Changing an antibody Fv against a Zixibacteria phosphatase

The target was 3-deoxy-D-manno-octulosonate 8-phosphate phosphatase from a candidate division Zixibacteria bacterium, possibly just one domain of it.

Target sequence: MKNLTDRLRKIELVIFDVDGVLTDDTIFIGQNGAEFKRFNIADGLGIFIAKKYGLKIAFSSGRQSSATQARAKELGIIDIHQGTADKIDFYNQLKSKYNLDDENIAFVGNDLTDVNVMRQCGLAFTVPVSPSIVLKSADFITKKSGGAGVAREVLDMILDARGIDEEKRLP

Starting Fv, numbered sequentially along each chain: VH: EVQLVESGGGLVKPGGSLKLSCAASGFTFSNYLMSWVRQSPEKRLEWVAEVSDSGRYTYYPDTLTGRFTISRDNAKNTLYLEMTSLRSEDTAMYYCASKRKYLEYWGQGTLVTVSA VL: DIVMTQSPSSLAVSVGEKVTMSCRSSQSLDPEKYFVGVLAWFQQKPGQSPKMLIYWNSNRASGVPDRFTGSGSGTDFTLTISSVQAEDLAVYYCKQYLNGVTFGGGTKLEIK

Computed backbone of the complex, before any changes:
């Protein structure tokens, strides 16, 4: 691997942790156990554009949530795995499914359960205010906090490295 | 336990060829990026080649491009370095190294001597 | 290519002393965007292959004692051993991986 721009250009799959990355790490729980999550609209557009340019997007979450499932369906995300602490198995499953090398895969995480994947993938991203071991496992720390446009920031950076600037990203 | 065992070194005349092997055990070989690094008699370390975990992507320093070829056989847990048009400055201990992000394991090396 | 220059080429100290060694790059190793660091330090004990001590300028690799500290940015980097132990006898190398991979010439640490 030669330099940062070359590493970004190699990314073909981006895997997002959900809580604390796509959300602000909070949930609403209703009286009957209904669970709601607040997702960022700019992330939705970022994912839509990234998929248009051929990037594969996946969601990986330790928490089982119908809200996450609904968001994935809305965004056309077919690669989603929830309710397991073992994120490395899903990572390796996607790697095999798409016949990828580690250097083709980016992972965005924020907590202890993400460390093993972050240490294996080609480019590991985290958010500000992550635990020390997570920060030490990341190639990059985003400017945006969880729920505030992290996926948009990461995907824009990957597309920029491919020469797909803001003019080309126009809907 | 992680083990990397290099072989195939030896004495060769200038212009000759050698193929080095590195046998890996104690880890899932196909999950690791593999590289060759050499150490000259003057103890200088120089990166020689790198290959991605599937073998699909290979990388070389500009000064060695065209003379050395890295490859791997994931079914045999073996890394290779094919060296051609050898010169006296290629004399070195050749180390096999495996890398998964921050985890680097190095073998003990195999000595290549290029001498008339 | 990015040239890495280490100094001193050798030094000798007693057990318990503090040691500082330097690594300088021919161009800035600060990535213009995004990366946290691209400099690593390696230890090579006599008769052994190199072993990683420090990655990303200042992060200790797993199992590396707290007495080893990496610091620096830009073109100037330092490895410090706060209280040298007998087993620290080795040659220490810095490595950059911002653009290609190049190593410094090494600093030999001897124990009096």
């Amino acid at each position: 691997m030669k330099n940062l721009t070359d590493r970004l250009r190699k990314i073909e799959l981006v895997i997002f942790d959900v809580d604390g990355v796509l959300t602000d790490d909070t949930i609403f729980i209703g009286q009957n156990g209904a669970e709601f999550k607040r997702f960022n609209i700019a992330d939705g557009l970022g994912i839509f554009i990234a998929k248009k340019y051929g990037l594969k997007i996946a969601f990986s979450s330790g928490r089982q949530s119908s809200a996450t499932q609904a968001r994935a369906k809305e965004l056309g995300i077919i690669d989603i795995h929830q309710g397991t602490a073992d994120k490395i198995d899903f990572y390796n499953q996607l790697k095999s499914k798409y016949n990828l090398d580690d250097e083709n895969i980016a992972f965005v995480g924020n907590d202890l359960t993400d460390v093993n994947v972050m240490r294996q993938c080609g480019l590991a991203f985290t958010v500000p205010v992550s635990p020390s071991i997570v920060l030490k496992s990341a190639d990059f720390i985003t400017k945006k906090s969880g729920g505030a446009g992290v996926a948009r920031e990461v995907l824009d950076m990957i597309l920029d490295a491919r020469g797909i600037d803001e003019e080309k990203r126009l809907p | 336990e992680v083990q990397l065992v290099e072989s195939g070194g030896g004495l060769v005349k200038p212009g000759g060829s050698l193929k080095l092997s590195c046998a890996a055990s104690g880890f899932t070989f196909s999950n690791y990026l593999m590289s060759w690094v050499r150490q000259s008699p003057e103890k200088r370390l120089e990166w020689v080649a790198e290959v991605s975990d599937s073998g699909r992507y290979t990388y070389y320093p500009d000064t060695l491009t065209g003379r050395f070829t890295i490859s791997r056989d994931n079914a045999k847990n073996t890394l290779y370095l094919e060296m051609t048009s050898l010169r006296s400055e290629d004399t070195a201990m050749y180390y096999c190294a495996s890398k998964r992000k921050y985890l680097e394991y190095w073998g003990q090396g195999t000595l290549v001597t290029v001498s008339a | 290519d990015i040239v890495m220059t280490q100094s001193p080429s050798s030094l000798a100290v007693s057990v318990g002393e503090k040691v500082t060694m330097s690594c300088r790059s021919s161009q800035s190793l600060d990535p213009e965007k995004y990366f946290v660091g691209v400099l690593a330090w390696f230890q090579q004990k006599p008769g052994q292959s190199p072993k990683m001590l420090i990655y990303w300028n200042s992060n200790r690799a797993s199992g590396v004692p707290d007495r080893f500290t990496g610091s620096g940015s830009g073109t100037d980097f330092t490895l410090t051993i706060s209280s040298v132990q007998a087993e620290d006898l080795a040659v220490y190398y810095c490595k950059q991986y911002l653009n290609g991979v190049t190593f410094g010439g090494g600093t030999k640490l001897e124990i009096k």

All structures and binding outcomes here were computed, and none was checked by experiment.

The first candidate was heavy-chain Y57->R, in CDR-H2. The tyrosine had rested against target D101 and E103 and hydrogen-bonded to N104. Modeling suggested that the Fv lost affinity, so the starting design remained the parent. No reliable binding arrangement emerged. Arginine looked reasonable beside acidic residues, but its length and charge may have been awkward with target K10 nearby.

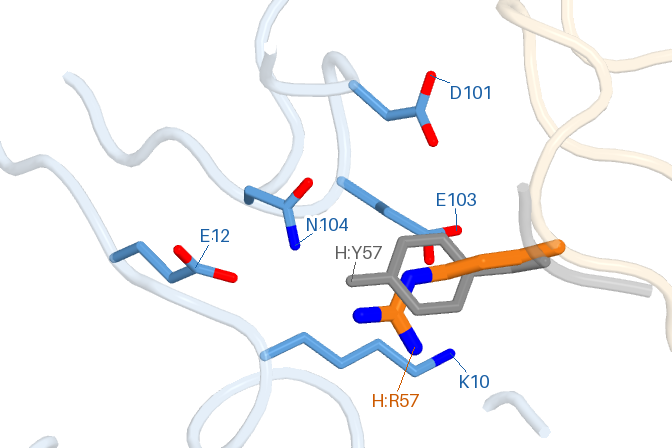
Heavy-chain Y57->R near target K10, D101, E103 and N104, with the old side chain gray, the new one orange and target residues blue. In every panel, a dashed line is a polar contact in that particular model; only those that persist from model to model count as bonds in the text.

Light-chain F35->Y added a hydroxyl to a CDR-L1 ring that lay against target L4, R7 and L123. The predicted takeaway was that binding deteriorated, and the change was dropped. The tyrosine hydrogen-bonded to R7 and shifted its packing to D139 and F140. Light-chain Y34 picked up target I141, while heavy-chain E50 lost its bond to the target M1 backbone. Perhaps the new bond did not repay the lost leucine packing.

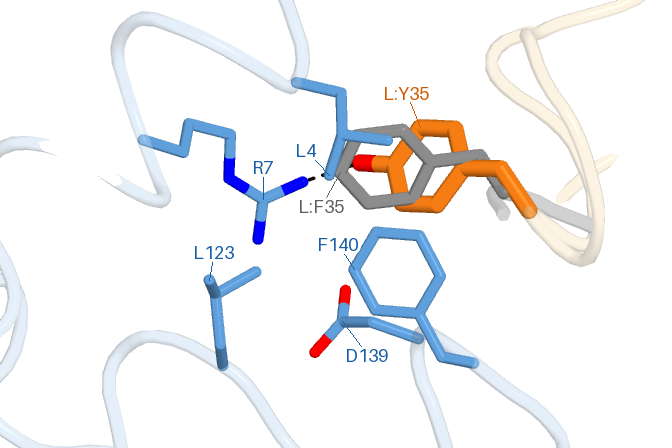
Light-chain F35->Y among target L4, R7, L123, D139 and F140.

Next came heavy-chain D53->E + heavy-chain R56->M + light-chain F35->S. D53 had formed a salt bridge with target K95 and touched D101 and D102. R56 had paired with target D101 and bonded to the N99 backbone, and F35 had its leucine and R7 contacts. What this produced in the model was much weaker binding, and the parent stayed. The complex could not be placed with confidence. Losing a positive charge and an aromatic ring probably hurt, though the changes could not be separated.

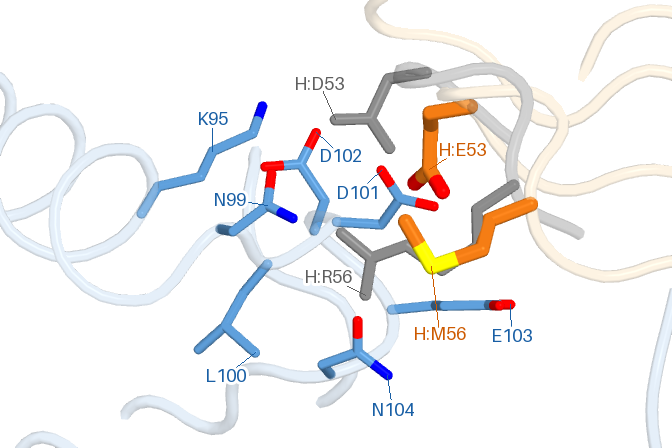
Heavy-chain D53->E + R56->M beside target K95 and N99 through N104.

Light-chain Y34->N + F35->Y + V36->K rewrote part of CDR-L1. Y34 had packed against target L4, F140 and M157, F35 against L4, R7 and L123, and V36 had only grazed A138, D139 and I141. Modeling suggested a gain in affinity, and this candidate became the parent.

Light-chain N34 now lay against target F140 and bonded to the I141 backbone, partly through its own backbone. K36 paired backbones with target D139 and bonded to the L135 backbone. Y35 bonded to target R7 while touching L4, D139 and F140. Elsewhere, light-chain L98 gained contact with target N3, while heavy-chain E50 and light-chain Y55 lost their bonds to the target backbone. The loop apparently gained by lining up along exposed backbone. Since F35->Y had scored as a loss alone, its neighbors evidently mattered.

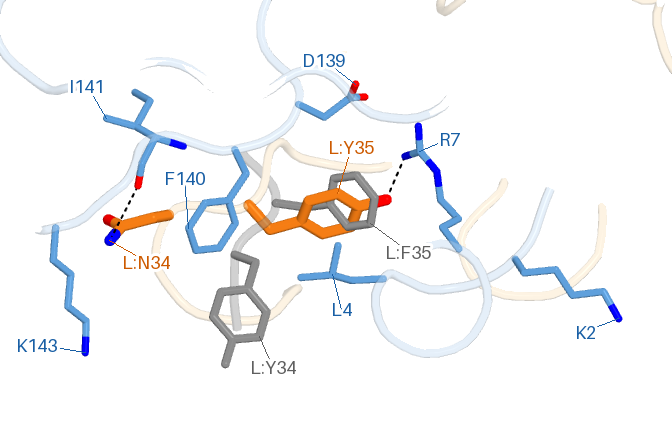
Light-chain Y34->N + F35->Y near target L4, R7, D139, F140 and I141.

Heavy-chain E50->L + S54->V replaced a glutamate that just brushed target M1 and a serine that bonded to target D101 through both backbone and side chain. The computed takeaway was that binding deteriorated sharply, so neither was kept. No dependable pose was found. A branched, nonpolar valine may have crowded the turn around D101, but the leucine could also have been responsible.

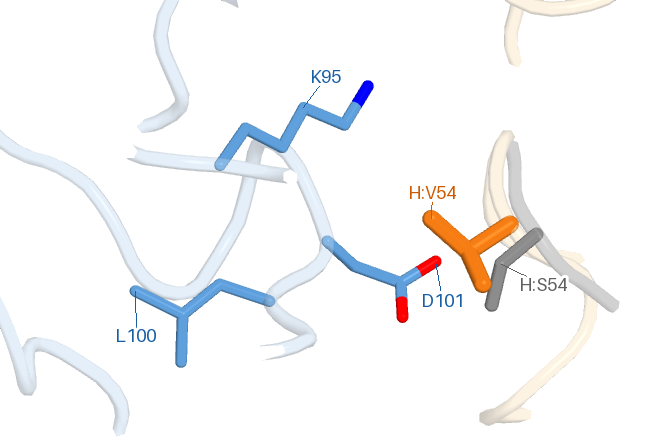
Heavy-chain S54->V, laid onto the parent's pose, near target K95, L100 and D101.

Heavy-chain R56->S + light-chain N34->L changed the arginine that held target D101 and N99, and the asparagine that sat by F140 and bonded to I141. What the pair produced was far weaker predicted binding, and it was discarded. The model settled on no clear complex, plausibly because polar contacts were disturbed at both ends of the interface.

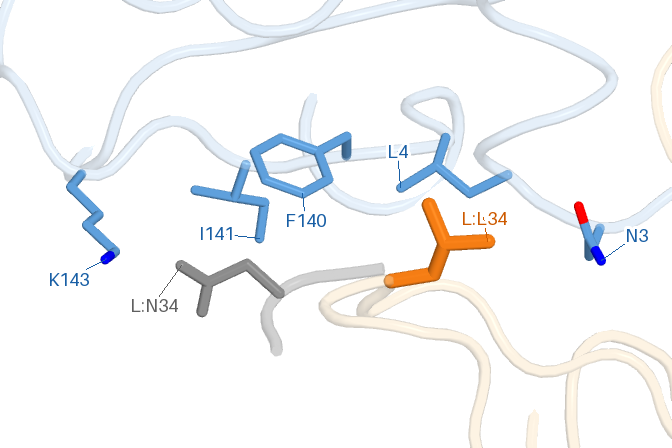
Light-chain N34->L, laid onto the parent's pose, near target L4, F140 and I141.

Heavy-chain R56->D + R100->Y reversed the charge facing target D101 and replaced a CDR-H3 arginine that leaned on target Q120. Modeling suggested a large loss of affinity, leaving the parent in place. The pose was uncertain. An aspartate would be expected to repel D101, although the tyrosine's share was unknown.

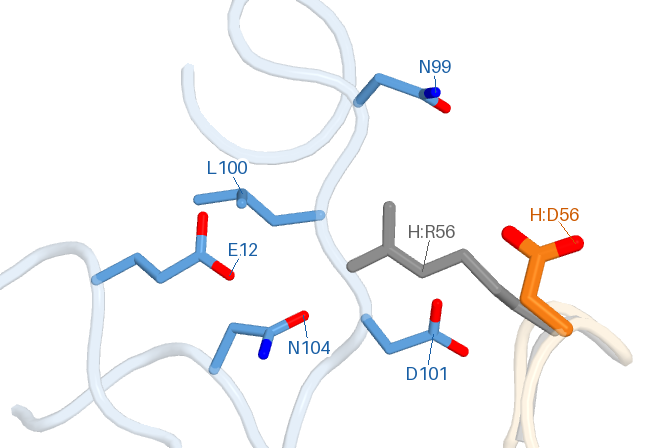
Heavy-chain R56->D, laid onto the parent's pose, near target E12, N99, D101 and N104.

Heavy-chain S54->G + Y57->S shrank the serine bonded to target D101 and the tyrosine touching D101, E103 and N104. The predicted takeaway was that binding improved, and both changes entered the parent. G54 kept the backbone bond to D101, and S57 bonded to E103. Heavy-chain S52 and R56 both gained packing on D101, and R56 added a backbone bond to it. Smaller residues may have let the loop close around that aspartate, which would also fit the earlier trouble with valine at 54 and arginine at 57.

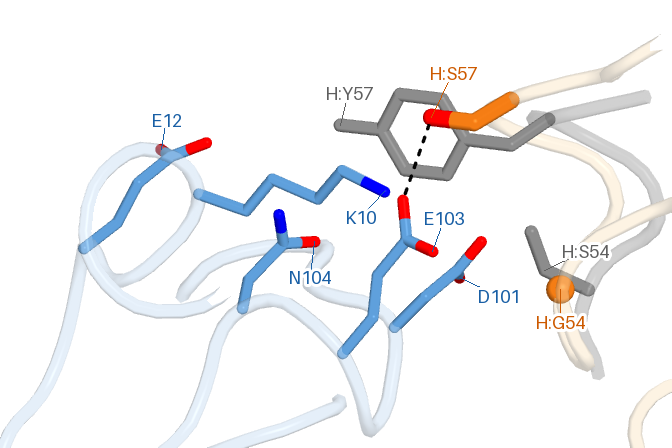
Heavy-chain S54->G + Y57->S near target K10, D101, E103 and N104.

Light-chain N59->S + G100->T altered residues in CDR-L2 and CDR-L3 that had only skimmed target K136 and M1, respectively. What they produced in the model was weaker binding, so both were dropped. S59 made no lasting contact, T100 still only skimmed M1, and light-chain N99 gained a bond to target N3. These contacts did not explain the loss.

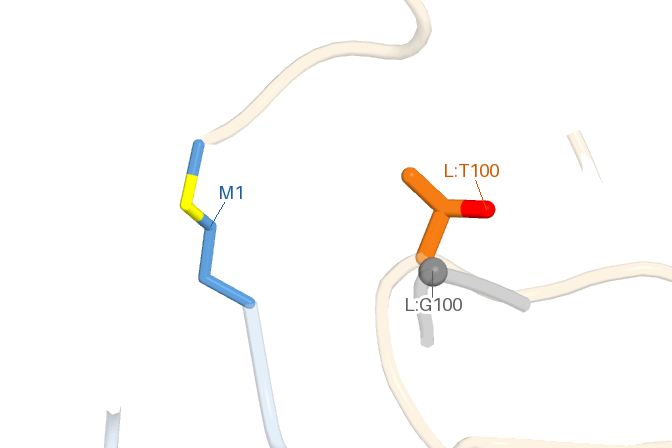
Light-chain G100->T beside target M1.

Heavy-chain R56->S was then tried alone. In this parent, the arginine formed a salt bridge with target E12, packed on L100 and D101, and bonded to D101 and N104. Modeling suggested that the Fv lost a great deal of affinity, and the arginine stayed. No convincing pose remained. This isolated position 56, where serine presumably lacked the reach and charge to serve such an acidic patch.

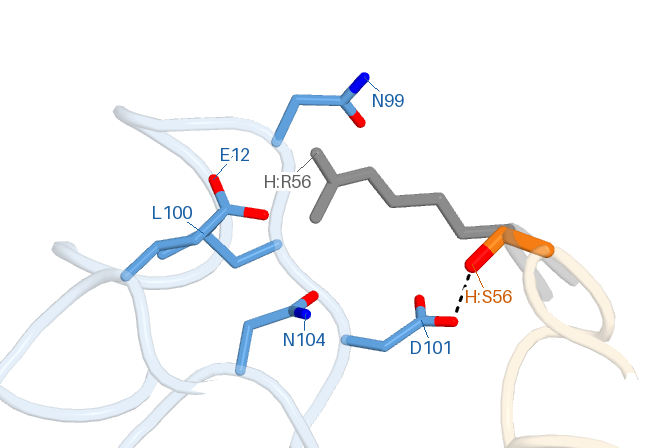
Heavy-chain R56->S near target E12, L100, D101 and N104.

Light-chain K36->Y replaced the lysine that packed on target D139 and paired with its backbone. The computed takeaway was that binding deteriorated greatly, and the parent was unchanged. The tyrosine still touched D139 and bonded to the S137 backbone, but the backbone pairing disappeared. Light-chain Y35 also lost target F140, though heavy-chain K101 gained contact with target R119. The ring probably pushed CDR-L1 out of alignment.

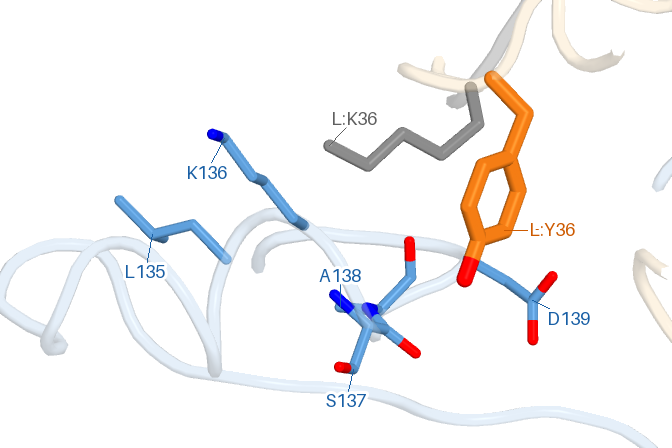
Light-chain K36->Y beside target L135 through D139.

Heavy-chain S52->G removed a side chain that hydrogen-bonded to target D101 and packed against it. What this produced was much weaker predicted binding, so the serine was kept. The glycine hardly reached D101. Unlike the hydroxyl at position 54, this one seemed central to holding the aspartate.

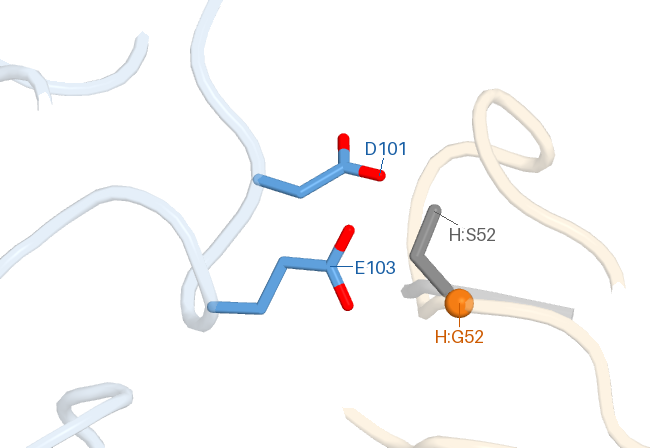
Heavy-chain S52->G near target D101 and E103.

Light-chain L98->D changed a CDR-L3 leucine that packed on target N3 and paired with its backbone. Modeling suggested that affinity rose, and this became the parent. The aspartate kept the pairing and added a bond to the N3 backbone, while heavy-chain S52 gained contact with target E103. N3 lay at the start of a helix, where free backbone NH groups tend to welcome a carboxylate, a likely reason for the gain.

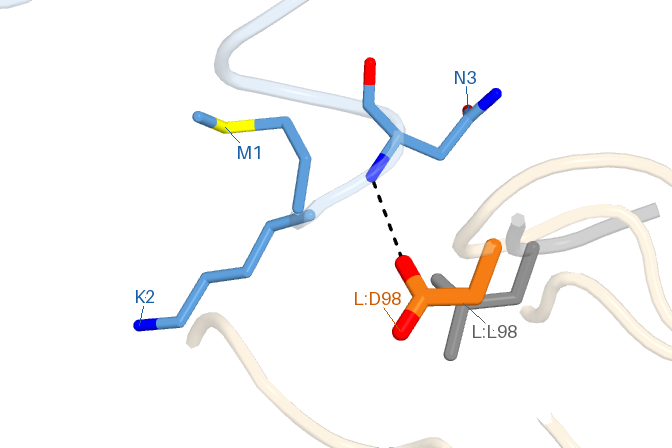
Light-chain L98->D beside target M1, K2 and N3.

Heavy-chain D53->Y + heavy-chain R56->H + light-chain D98->N replaced the salt-bridge partners of target K95 and E12, along with the aspartate bonded to target N3. The predicted takeaway was that binding deteriorated severely, and none was kept. No trustworthy complex was obtained. Losing R56 might have been enough, so this said little about the other positions.

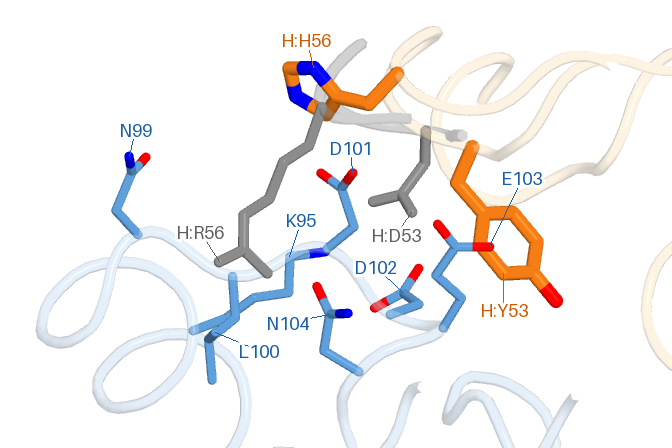
Heavy-chain D53->Y + R56->H beside target K95 and N99 through N104.

Light-chain D98->S shortened and neutralized the residue bonded to the target N3 backbone. What it produced in the model was far weaker binding, and the aspartate stayed. Serine made only glancing contact with M1 and N3, losing even the backbone pairing that leucine had managed. It was perhaps too small to hold the loop there by either packing or charge.

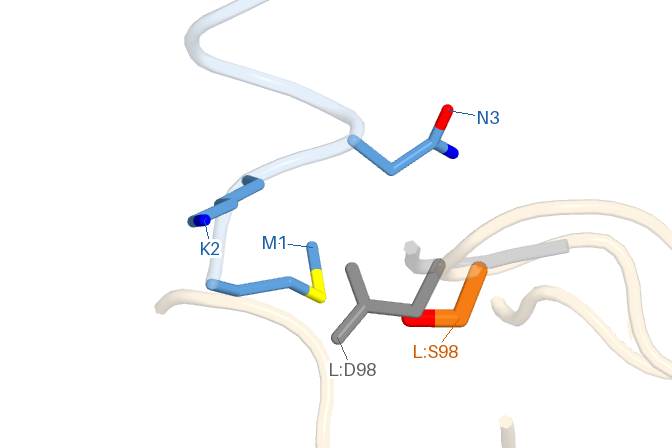
Light-chain D98->S beside target M1, K2 and N3.

The best design overall carried heavy-chain S54->G + Y57->S and light-chain Y34->N + F35->Y + V36->K + L98->D. Its predicted binding was far better than the starting design's, with a confidently modeled interface.

Final sequence: VH: EVQLVESGGGLVKPGGSLKLSCAASGFTFSNYLMSWVRQSPEKRLEWVAEVSDGGRSTYYPDTLTGRFTISRDNAKNTLYLEMTSLRSEDTAMYYCASKRKYLEYWGQGTLVTVSA VL: DIVMTQSPSSLAVSVGEKVTMSCRSSQSLDPEKNYKGVLAWFQQKPGQSPKMLIYWNSNRASGVPDRFTGSGSGTDFTLTISSVQAEDLAVYYCKQYDNGVTFGGGTKLEIK

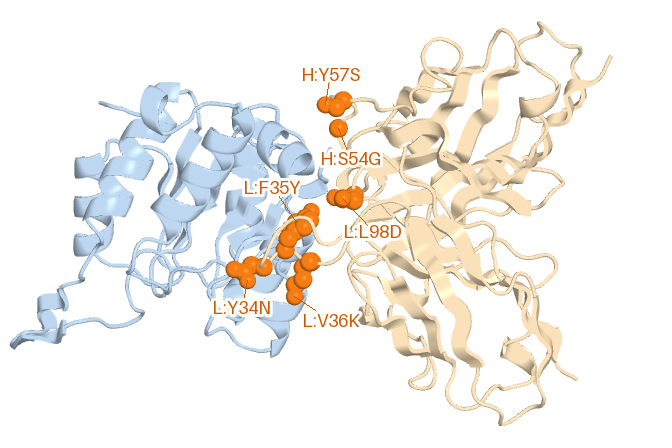
The final complex, with the target pale blue, the Fv pale orange and side chains that differ from the start shown as orange spheres.

Around target E12, D101 and E103, the predictions favored a compact, polar CDR-H2. On the heavy chain, that meant a hydroxyl at 52 and arginine at 56, with glycine at 54 and serine at 57 favored as a pair. Heavy-chain D53 against target K95, Y59 against target K10 and E103, and K101 against target D139 also featured in the final interface, though none was tested alone.

On the light chain, they favored N34, Y35 and K36 together, following the target backbone from D139 to I141 and reaching R7, plus a carboxylate at 98 for target N3. They argued against replacing heavy-chain R56, stripping heavy-chain S52 or putting arginine at heavy-chain 57, and against tyrosine at light-chain 36, serine at light-chain 98, or light-chain F35->Y without its neighboring changes.